Q: The target is a response regulator receiver domain-containing protein from Burkholderiaceae.

Target sequence: MDPFAPAPKVTVWRMPRPASLQNHLLMIADDDQLACQSAAQVLRLAGFEVLTAYSGQEALRLARAAQPAVAILDLSMRIGNGWDTATTLRDEAQEMLLIAHTGFSTHSEWQRAESCGFDAYFVKPCDHDRLIGLIREFLGSCPRANSD

Starting nanobody sequence: QVQLQESGGGLVAAGGSLRLSCAASGNSISDKTMGWYRQAPGKERELVASINSEGNTGYADSVKGRFTISRDNAKNTVYLAMASLKPEDTAVYYCAAGWNFDWWPLPPKPSAYQYWGQGTQVTVSS

The predicted pose of the binder on its target:
Amino acid sequence: MDPFAPAPKVTVWRMPRPASLQNHLLMIADDDQLACQSAAQVLRLAGFEVLTAYSGQEALRLARAAQPAVAILDLSMRIGNGWDTATTLRDEAQEMLLIAHTGFSTHSEWQRAESCGFDAYFVKPCDHDRLIGLIREFLGSCPRANSD
Amino acid sequence: QVQLQESGGGLVAAGGSLRLSCAASGNSISDKTMGWYRQAPGKERELVASINSEGNTGYADSVKGRFTISRDNAKNTVYLAMASLKPEDTAVYYCAAGWNFDWWPLPPKPSAYQYWGQGTQVTVSS
């Protein structure tokens, strides 16, 4: 396989199947603050509650505190940081939907993302309809935990 | 929730043709990536064909040129037209549905699909 061949625009490797979800909270992590805020606003207009993080360290802190159901990460956050962040998030949240949203469009980066534990991979520019639909499919497939 | 039911399997002589159908209920398949998988006794389930919501198709090398996947969203149904059948095509054929994804350059893994049918047997006699 040519490691420089383009990756698919949207890939899904797996969808997590938690027995229940504690919340429907999303987190977006991207060190381009304007891009992160713009993506968050698209998701908020679609009806989601969204936290934003502008670094891998901030993303980990927020994930530990808020335990979002879905995390969307830009892999280009500081050299190597997005990859390390993803590995840690996967390790700490086995049933979270972990999505890469990245300018990295080659087959080699795509393969690396799968190895880090990403469930899905979206090449920029984002197909927002497919992203929103994937998130809705995931959240709708799991019963929300009750506080009975 | 999508329920999938395959039909159209049976016994056919080598060189013959069959058309499998996968009828979906409970929800529309129009925004789903659909696939056909097969499993022969003692073997792992393997990809046969896939089709995304835009109509882009993919095939296993072993069936390329002989099999055609298609979809009819109005009937909520996916088809597998099988021609030039060989004894090695003998297997249970499963229909699968997953969220609207692409798979190039590598074939999609079974884990990408959330819904599976019960399977239909295809037997090709020599």

A: All structures and outcomes here are computed predictions, not measurements of affinity.

Q: Numbering sequentially along each chain, what does P108G in the nanobody's CDR3 do?

A: It is expected to hurt badly. Pro108 has no steady contact with the target, yet the glycine variant cannot be placed on it with confidence. Contacts don't explain this, but proline restricts the backbone and glycine frees it, so the loop may lose its shape. The starting design remains the current lead.

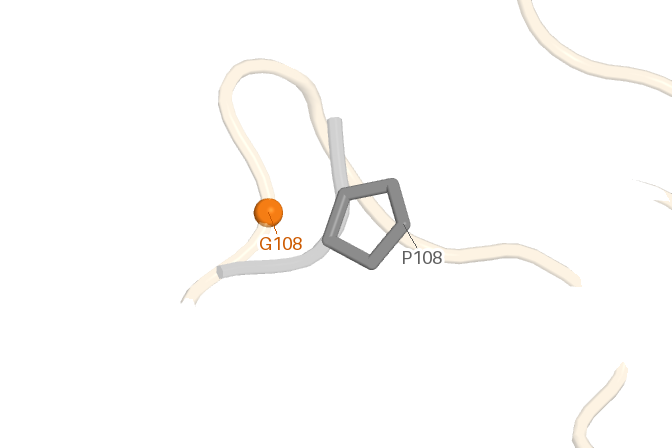
P108G, with the old side chain gray and the new residue orange; target residues, blue in close-ups, are too distant to appear here. Throughout, dashed lines are the polar contacts of just the one model drawn; the text goes by what most predictions agree on, which may be fewer bonds.

Q: What about E54D, in CDR2?

A: That underperforms in silico and is dropped. Aspartate keeps the negative charge on a side chain one carbon shorter. Neither residue touches the target consistently in this design, so the contacts give no clear reason, though reach may matter.

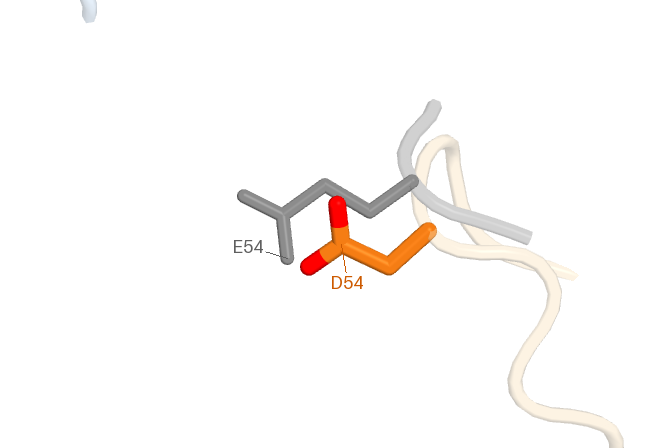
E54D, with no target residue near enough to draw.

Q: How does S111G in CDR3 fare?

A: It is predicted to be harmful, so serine stays. Ser111 hydrogen-bonds to the backbone of target Trp13 and rests against Arg14 in the same loop. Glycine only grazes these residues and neighboring Met15, and the missing hydroxyl is a likely cause of the decline.

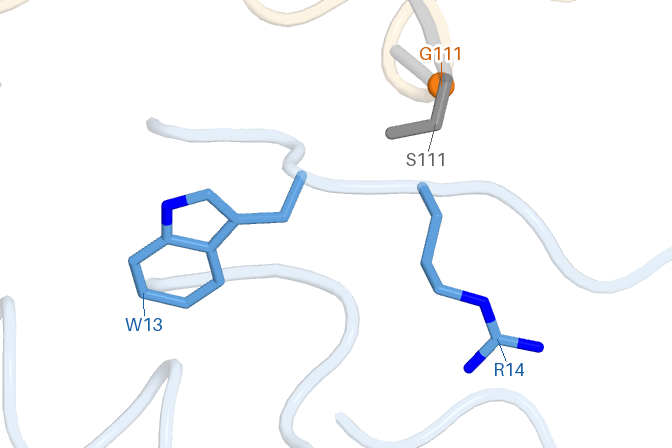
S111G beside target Trp13 and Arg14.

Q: And F101L, also in CDR3?

A: This mutation falls far below the current lead in silico. Phe101 lies against Val12 on a target strand, while the leucine variant has no reliable modelled position. Leucine is hydrophobic too, which suggests that the ring's size or flat shape matters.

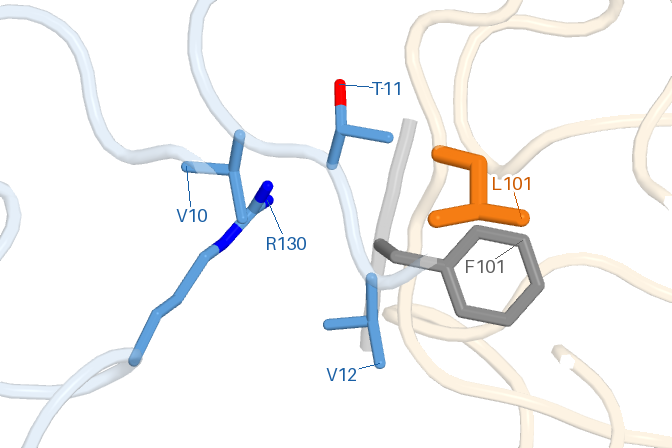
F101L with target Val10, Thr11, Val12 and Arg130.

Q: What happens next door with D102S?

A: The prediction is that it hurts greatly. Asp102 makes a backbone-to-backbone hydrogen bond with target Val10 and a salt bridge with target Arg130. With serine, no convincing complex emerges. Serine could in principle keep the backbone bond, so the lost charge is the likelier problem.

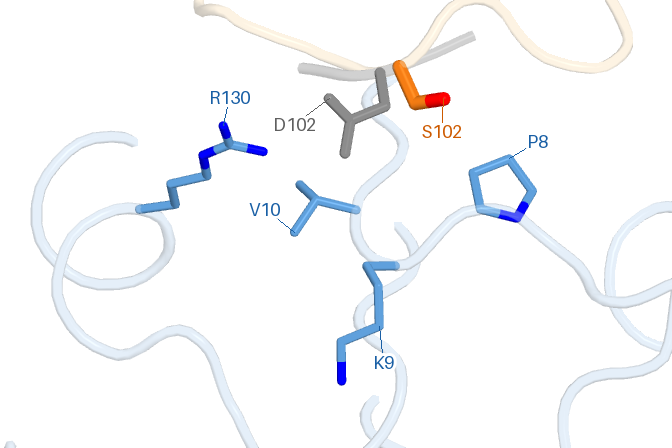
D102S among target Pro8, Lys9, Val10 and Arg130.

Q: What does F101Y do?

A: It is predicted to be very harmful. The contact of Phe101 with target Val12 gives way to an uncertain placement of the whole nanobody. Tyrosine keeps the ring and adds only a hydroxyl, so the site may lack the room or the polar partner for that group.

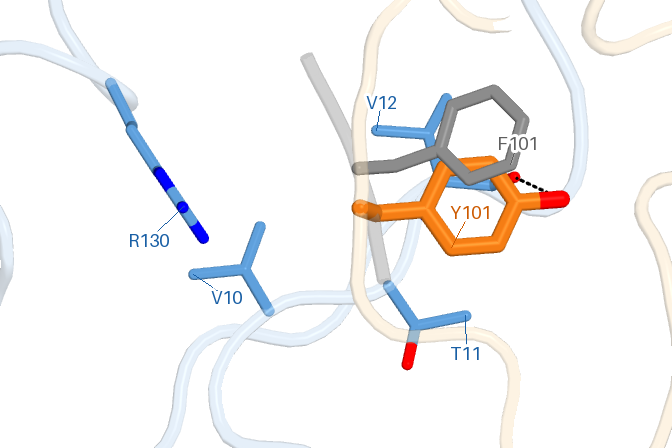
F101Y near target Val10, Thr11, Val12 and Arg130.

Q: How about W99V in CDR3?

A: It is expected to help, and the variant becomes the current lead. Trp99 hydrogen-bonds to the backbone of target Arg130 and covers Gly133, Leu134 and Glu137 on that helix. Valine keeps only the Leu134 and Glu137 contacts, but others appear elsewhere. Binder Glu54 forms a salt bridge with target Arg130, binder Leu106 reaches target Met1, and binder Tyr115 settles against target Glu137. A compact side chain may let the surrounding residues fit more closely.

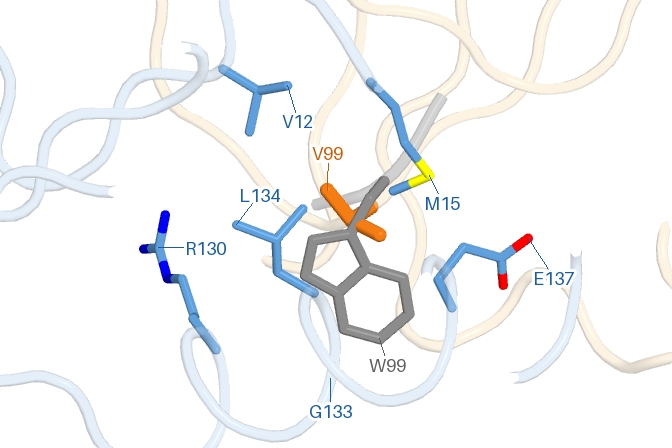
W99V with target Arg130, Gly133, Leu134 and Glu137, plus Val12 and Met15.

Q: With Val99 in place, what comes of S111G?

A: It again underperforms in silico. Glycine gives up serine's hydrogen bond to the target Trp13 backbone and its packing against Arg14, leaving only faint contact with that loop. The bridge from binder Glu54 to target Arg130 also disappears. The same result in two backgrounds supports a role for the serine side chain.

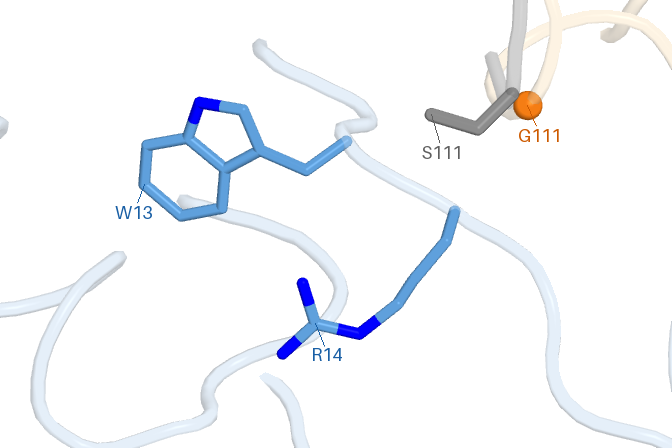
S111G in the Val99 design, next to target Trp13 and Arg14.

Q: What is the outcome for D102R?

A: It is expected to hurt severely. In the current lead, Asp102 hydrogen-bonds with the backbone of target Val10 and pairs with target Arg130. The arginine variant finds no dependable arrangement, plausibly because a long, positive side chain now faces another positive charge. As with serine, the acidic group is gone.

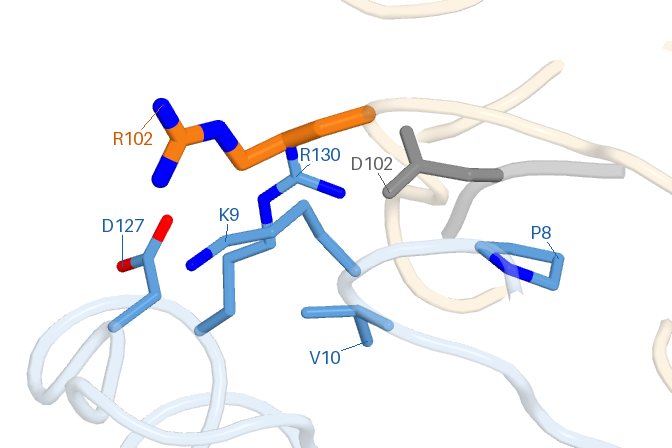
D102R laid onto the earlier design's pose, with target Pro8, Lys9, Val10, Asp127 and Arg130.

Q: And L106F, further along CDR3?

A: This one outperforms the current lead in silico and is carried forward with W99V. Leu106 touches target Met1 and Trp110. Phenylalanine keeps both and adds target His107, on the same helix as Trp110. A broad ring probably covers this aromatic patch better than a branched chain does.

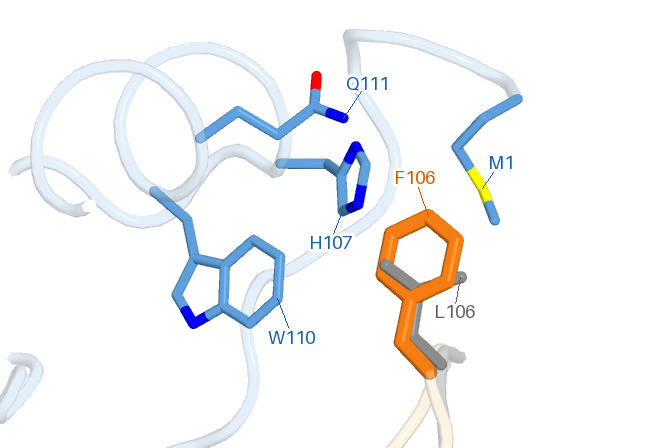
L106F with target Met1, His107, Trp110 and Gln111.

Q: What does the round with A112H in CDR3 show?

A: The mutation is predicted to be strongly harmful. In the current lead, Ala112 sits against target Val12, whereas histidine lies against Trp13 instead. Binder Asn100 also loses its contact with target Arg130, and binder Ser111 its packing against target Arg14. The larger side chain seems to disturb a close fit suited to a methyl group.

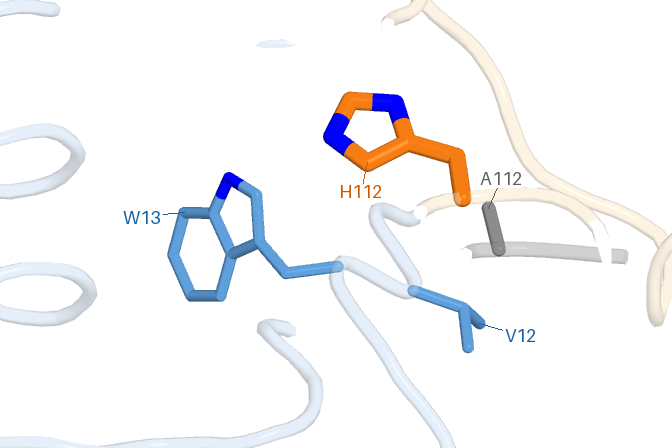
A112H beside target Val12 and Trp13.

Q: Over in CDR1, how does K32R do?

A: It is predicted to be helpful, making K32R/W99V/L106F the current lead. Lys32 forms a salt bridge with target Glu137 in the starting design, but only brushes it going into this round. Arginine restores the bridge. The charge is the same, so its longer reach and broader charged group probably account for the gain.

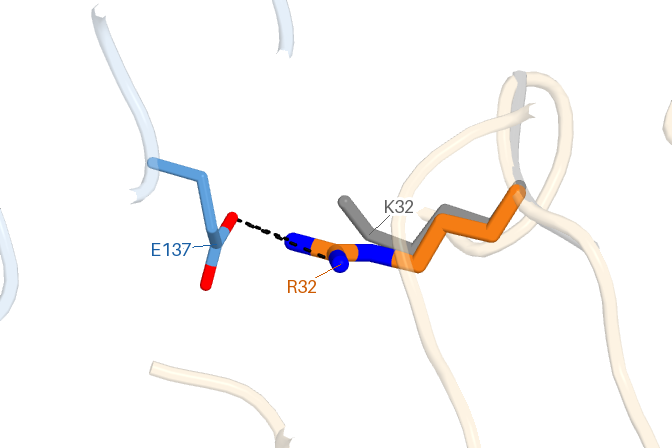
K32R with target Glu137.

Q: What does F101L do in this background?

A: Once more it underperforms by a wide margin in silico. Phe101 now rests on both Val10 and Val12 of the target, and the leucine variant again cannot be positioned reliably. The gains elsewhere apparently do not make up for losing the ring.

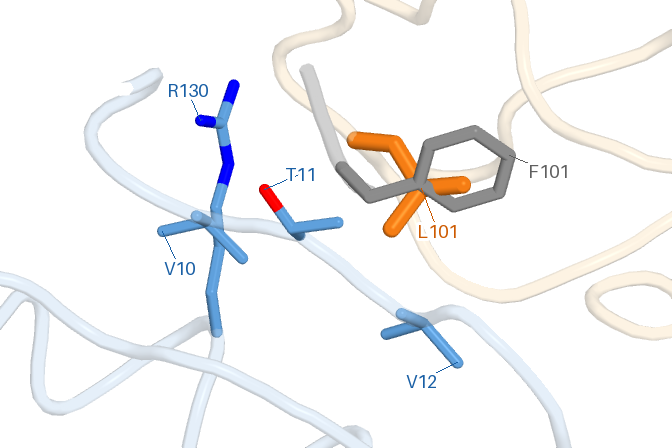
F101L in the K32R/W99V/L106F design, with target Val10, Thr11, Val12 and Arg130.

Q: And R32E?

A: That is expected to hurt a great deal. Arg32 pairs with target Glu137, and with glutamate there is no trustworthy model of the complex. Reversing the charge likely turns attraction into repulsion, which fits the reading that this position needs a positive group within reach of the target's acid.

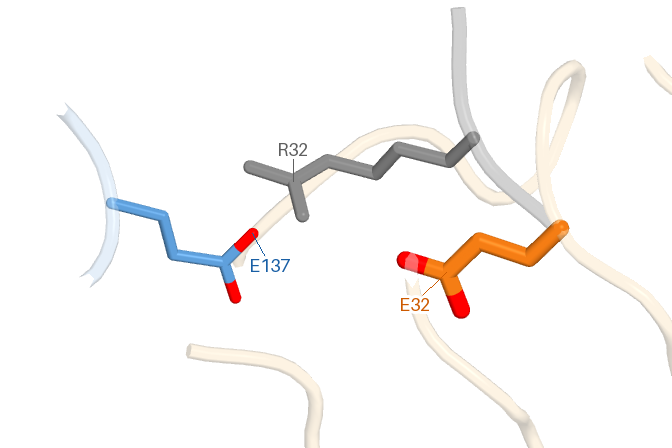
R32E with target Glu137.

Q: How does F101A compare with the current lead?

A: It does far worse in silico. Phe101 spans target Val10 and Val12, but alanine reaches only Val10. Binder Val99 picks up a contact with target Val12, while binder Ala112 loses its own. This looks like a rearrangement around the space left by the ring, one that fails to replace it.

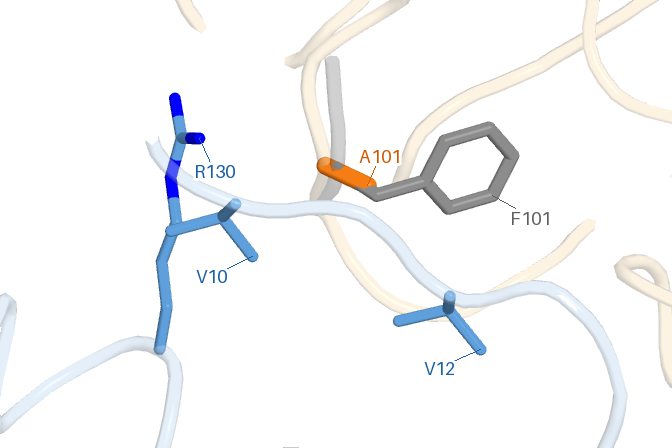
F101A near target Val10, Val12 and Arg130.

Q: What about N100Y in CDR3?

A: It is predicted to do substantial harm. Asn100 leans on target Arg130, and the tyrosine variant has no well-defined place on the target. That arginine also pairs with binder Glu54 and Asp102, so a bulky ring may crowd an already busy polar site.

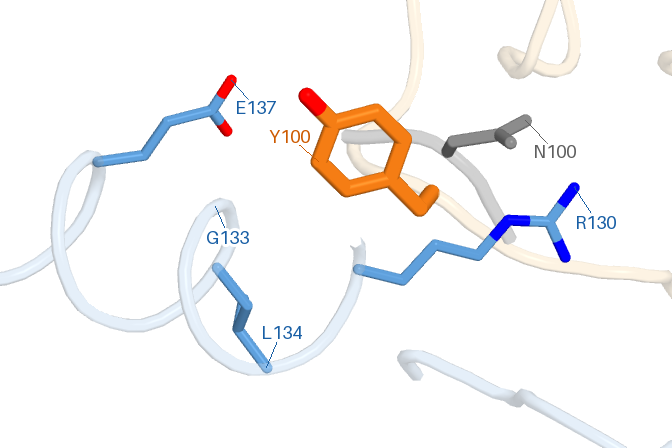
N100Y with target Arg130, Gly133, Leu134 and Glu137.

Q: What is the effect of A112P?

A: Proline here is expected to hurt sharply. Ala112 nestles against target Val12, while the variant yields no credible complex. Proline adds bulk, constrains the backbone and lacks an amide hydrogen. Any of these could matter at a residue close enough to the target to share a backbone hydrogen bond with Trp13 in the starting design.

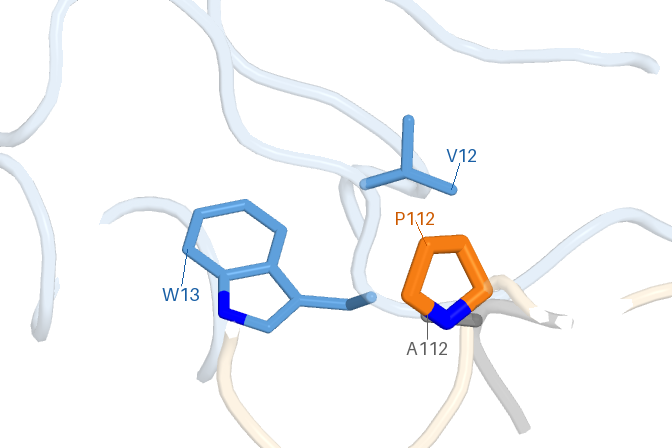
A112P laid onto the earlier design's pose, beside target Val12 and Trp13.

Q: And N100S?

A: It underperforms heavily in silico, so asparagine stays. Where Asn100 lies against target Arg130, serine merely skims target Glu137, and binder Glu54 loses its bridge to Arg130. Since both a larger and a smaller residue fare poorly, asparagine's particular size and polar shape may help organize this site.

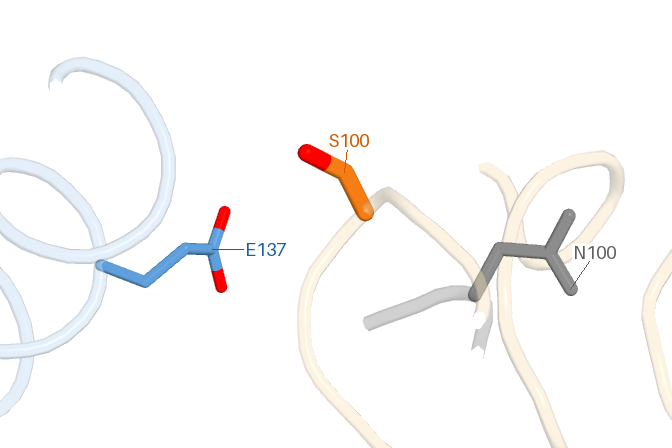
N100S near target Glu137, with the old binder laid onto the new pose.

Q: Which design comes out best overall?

A: K32R/W99V/L106F, which far outperforms the starting nanobody in silico and has a confidently predicted interface.

Its sequence is: QVQLQESGGGLVAAGGSLRLSCAASGNSISDRTMGWYRQAPGKERELVASINSEGNTGYADSVKGRFTISRDNAKNTVYLAMASLKPEDTAVYYCAAGVNFDWWPFPPKPSAYQYWGQGTQVTVSS

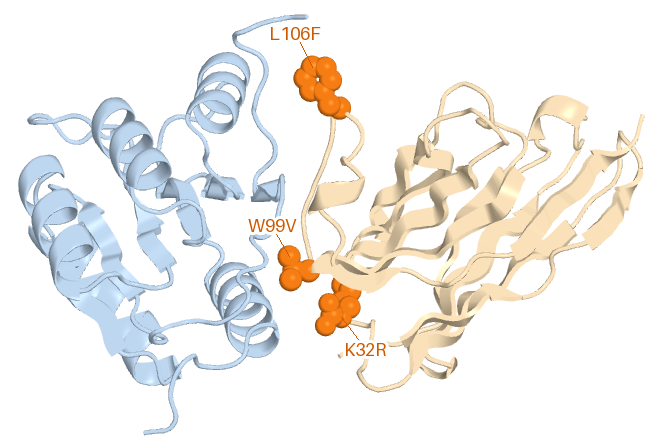
The whole final complex, with the target pale blue, the binder pale orange and the K32R/W99V/L106F side chains as orange spheres.

Q: So what does this target want from a binder?

A: The predictions favor an interface carried mostly by CDR3, with charges matched to the target helix bearing Arg130 and Glu137. Binder Asp102 and Glu54 pair with the arginine, with Asn100 alongside. The glutamate is best met by arginine at binder position 32, among the residues tried. Against that same helix, compact valine is preferred to tryptophan at binder position 99.

They also favor two phenylalanines on the binder: Phe101 over target Val10 and Val12, and Phe106 against target Met1, His107 and Trp110. Along target Val12 to Arg14, the binder does best with small Ala112 and the hydrogen-bonding hydroxyl of Ser111. Binder Lys109, Gln114 and Tyr115 contact target Glu114, Met15 and Glu137 respectively, but no mutation tests their importance.

On the binder, the predictions argue against reversing the charge at 32 or 102, removing it at 102, or shortening Glu54. They also disfavor leucine, tyrosine or alanine at 101, tyrosine or serine at 100, and histidine or proline at 112. Glycine is best avoided at 111, and also at 108, where proline appears to matter even without steadily touching the target.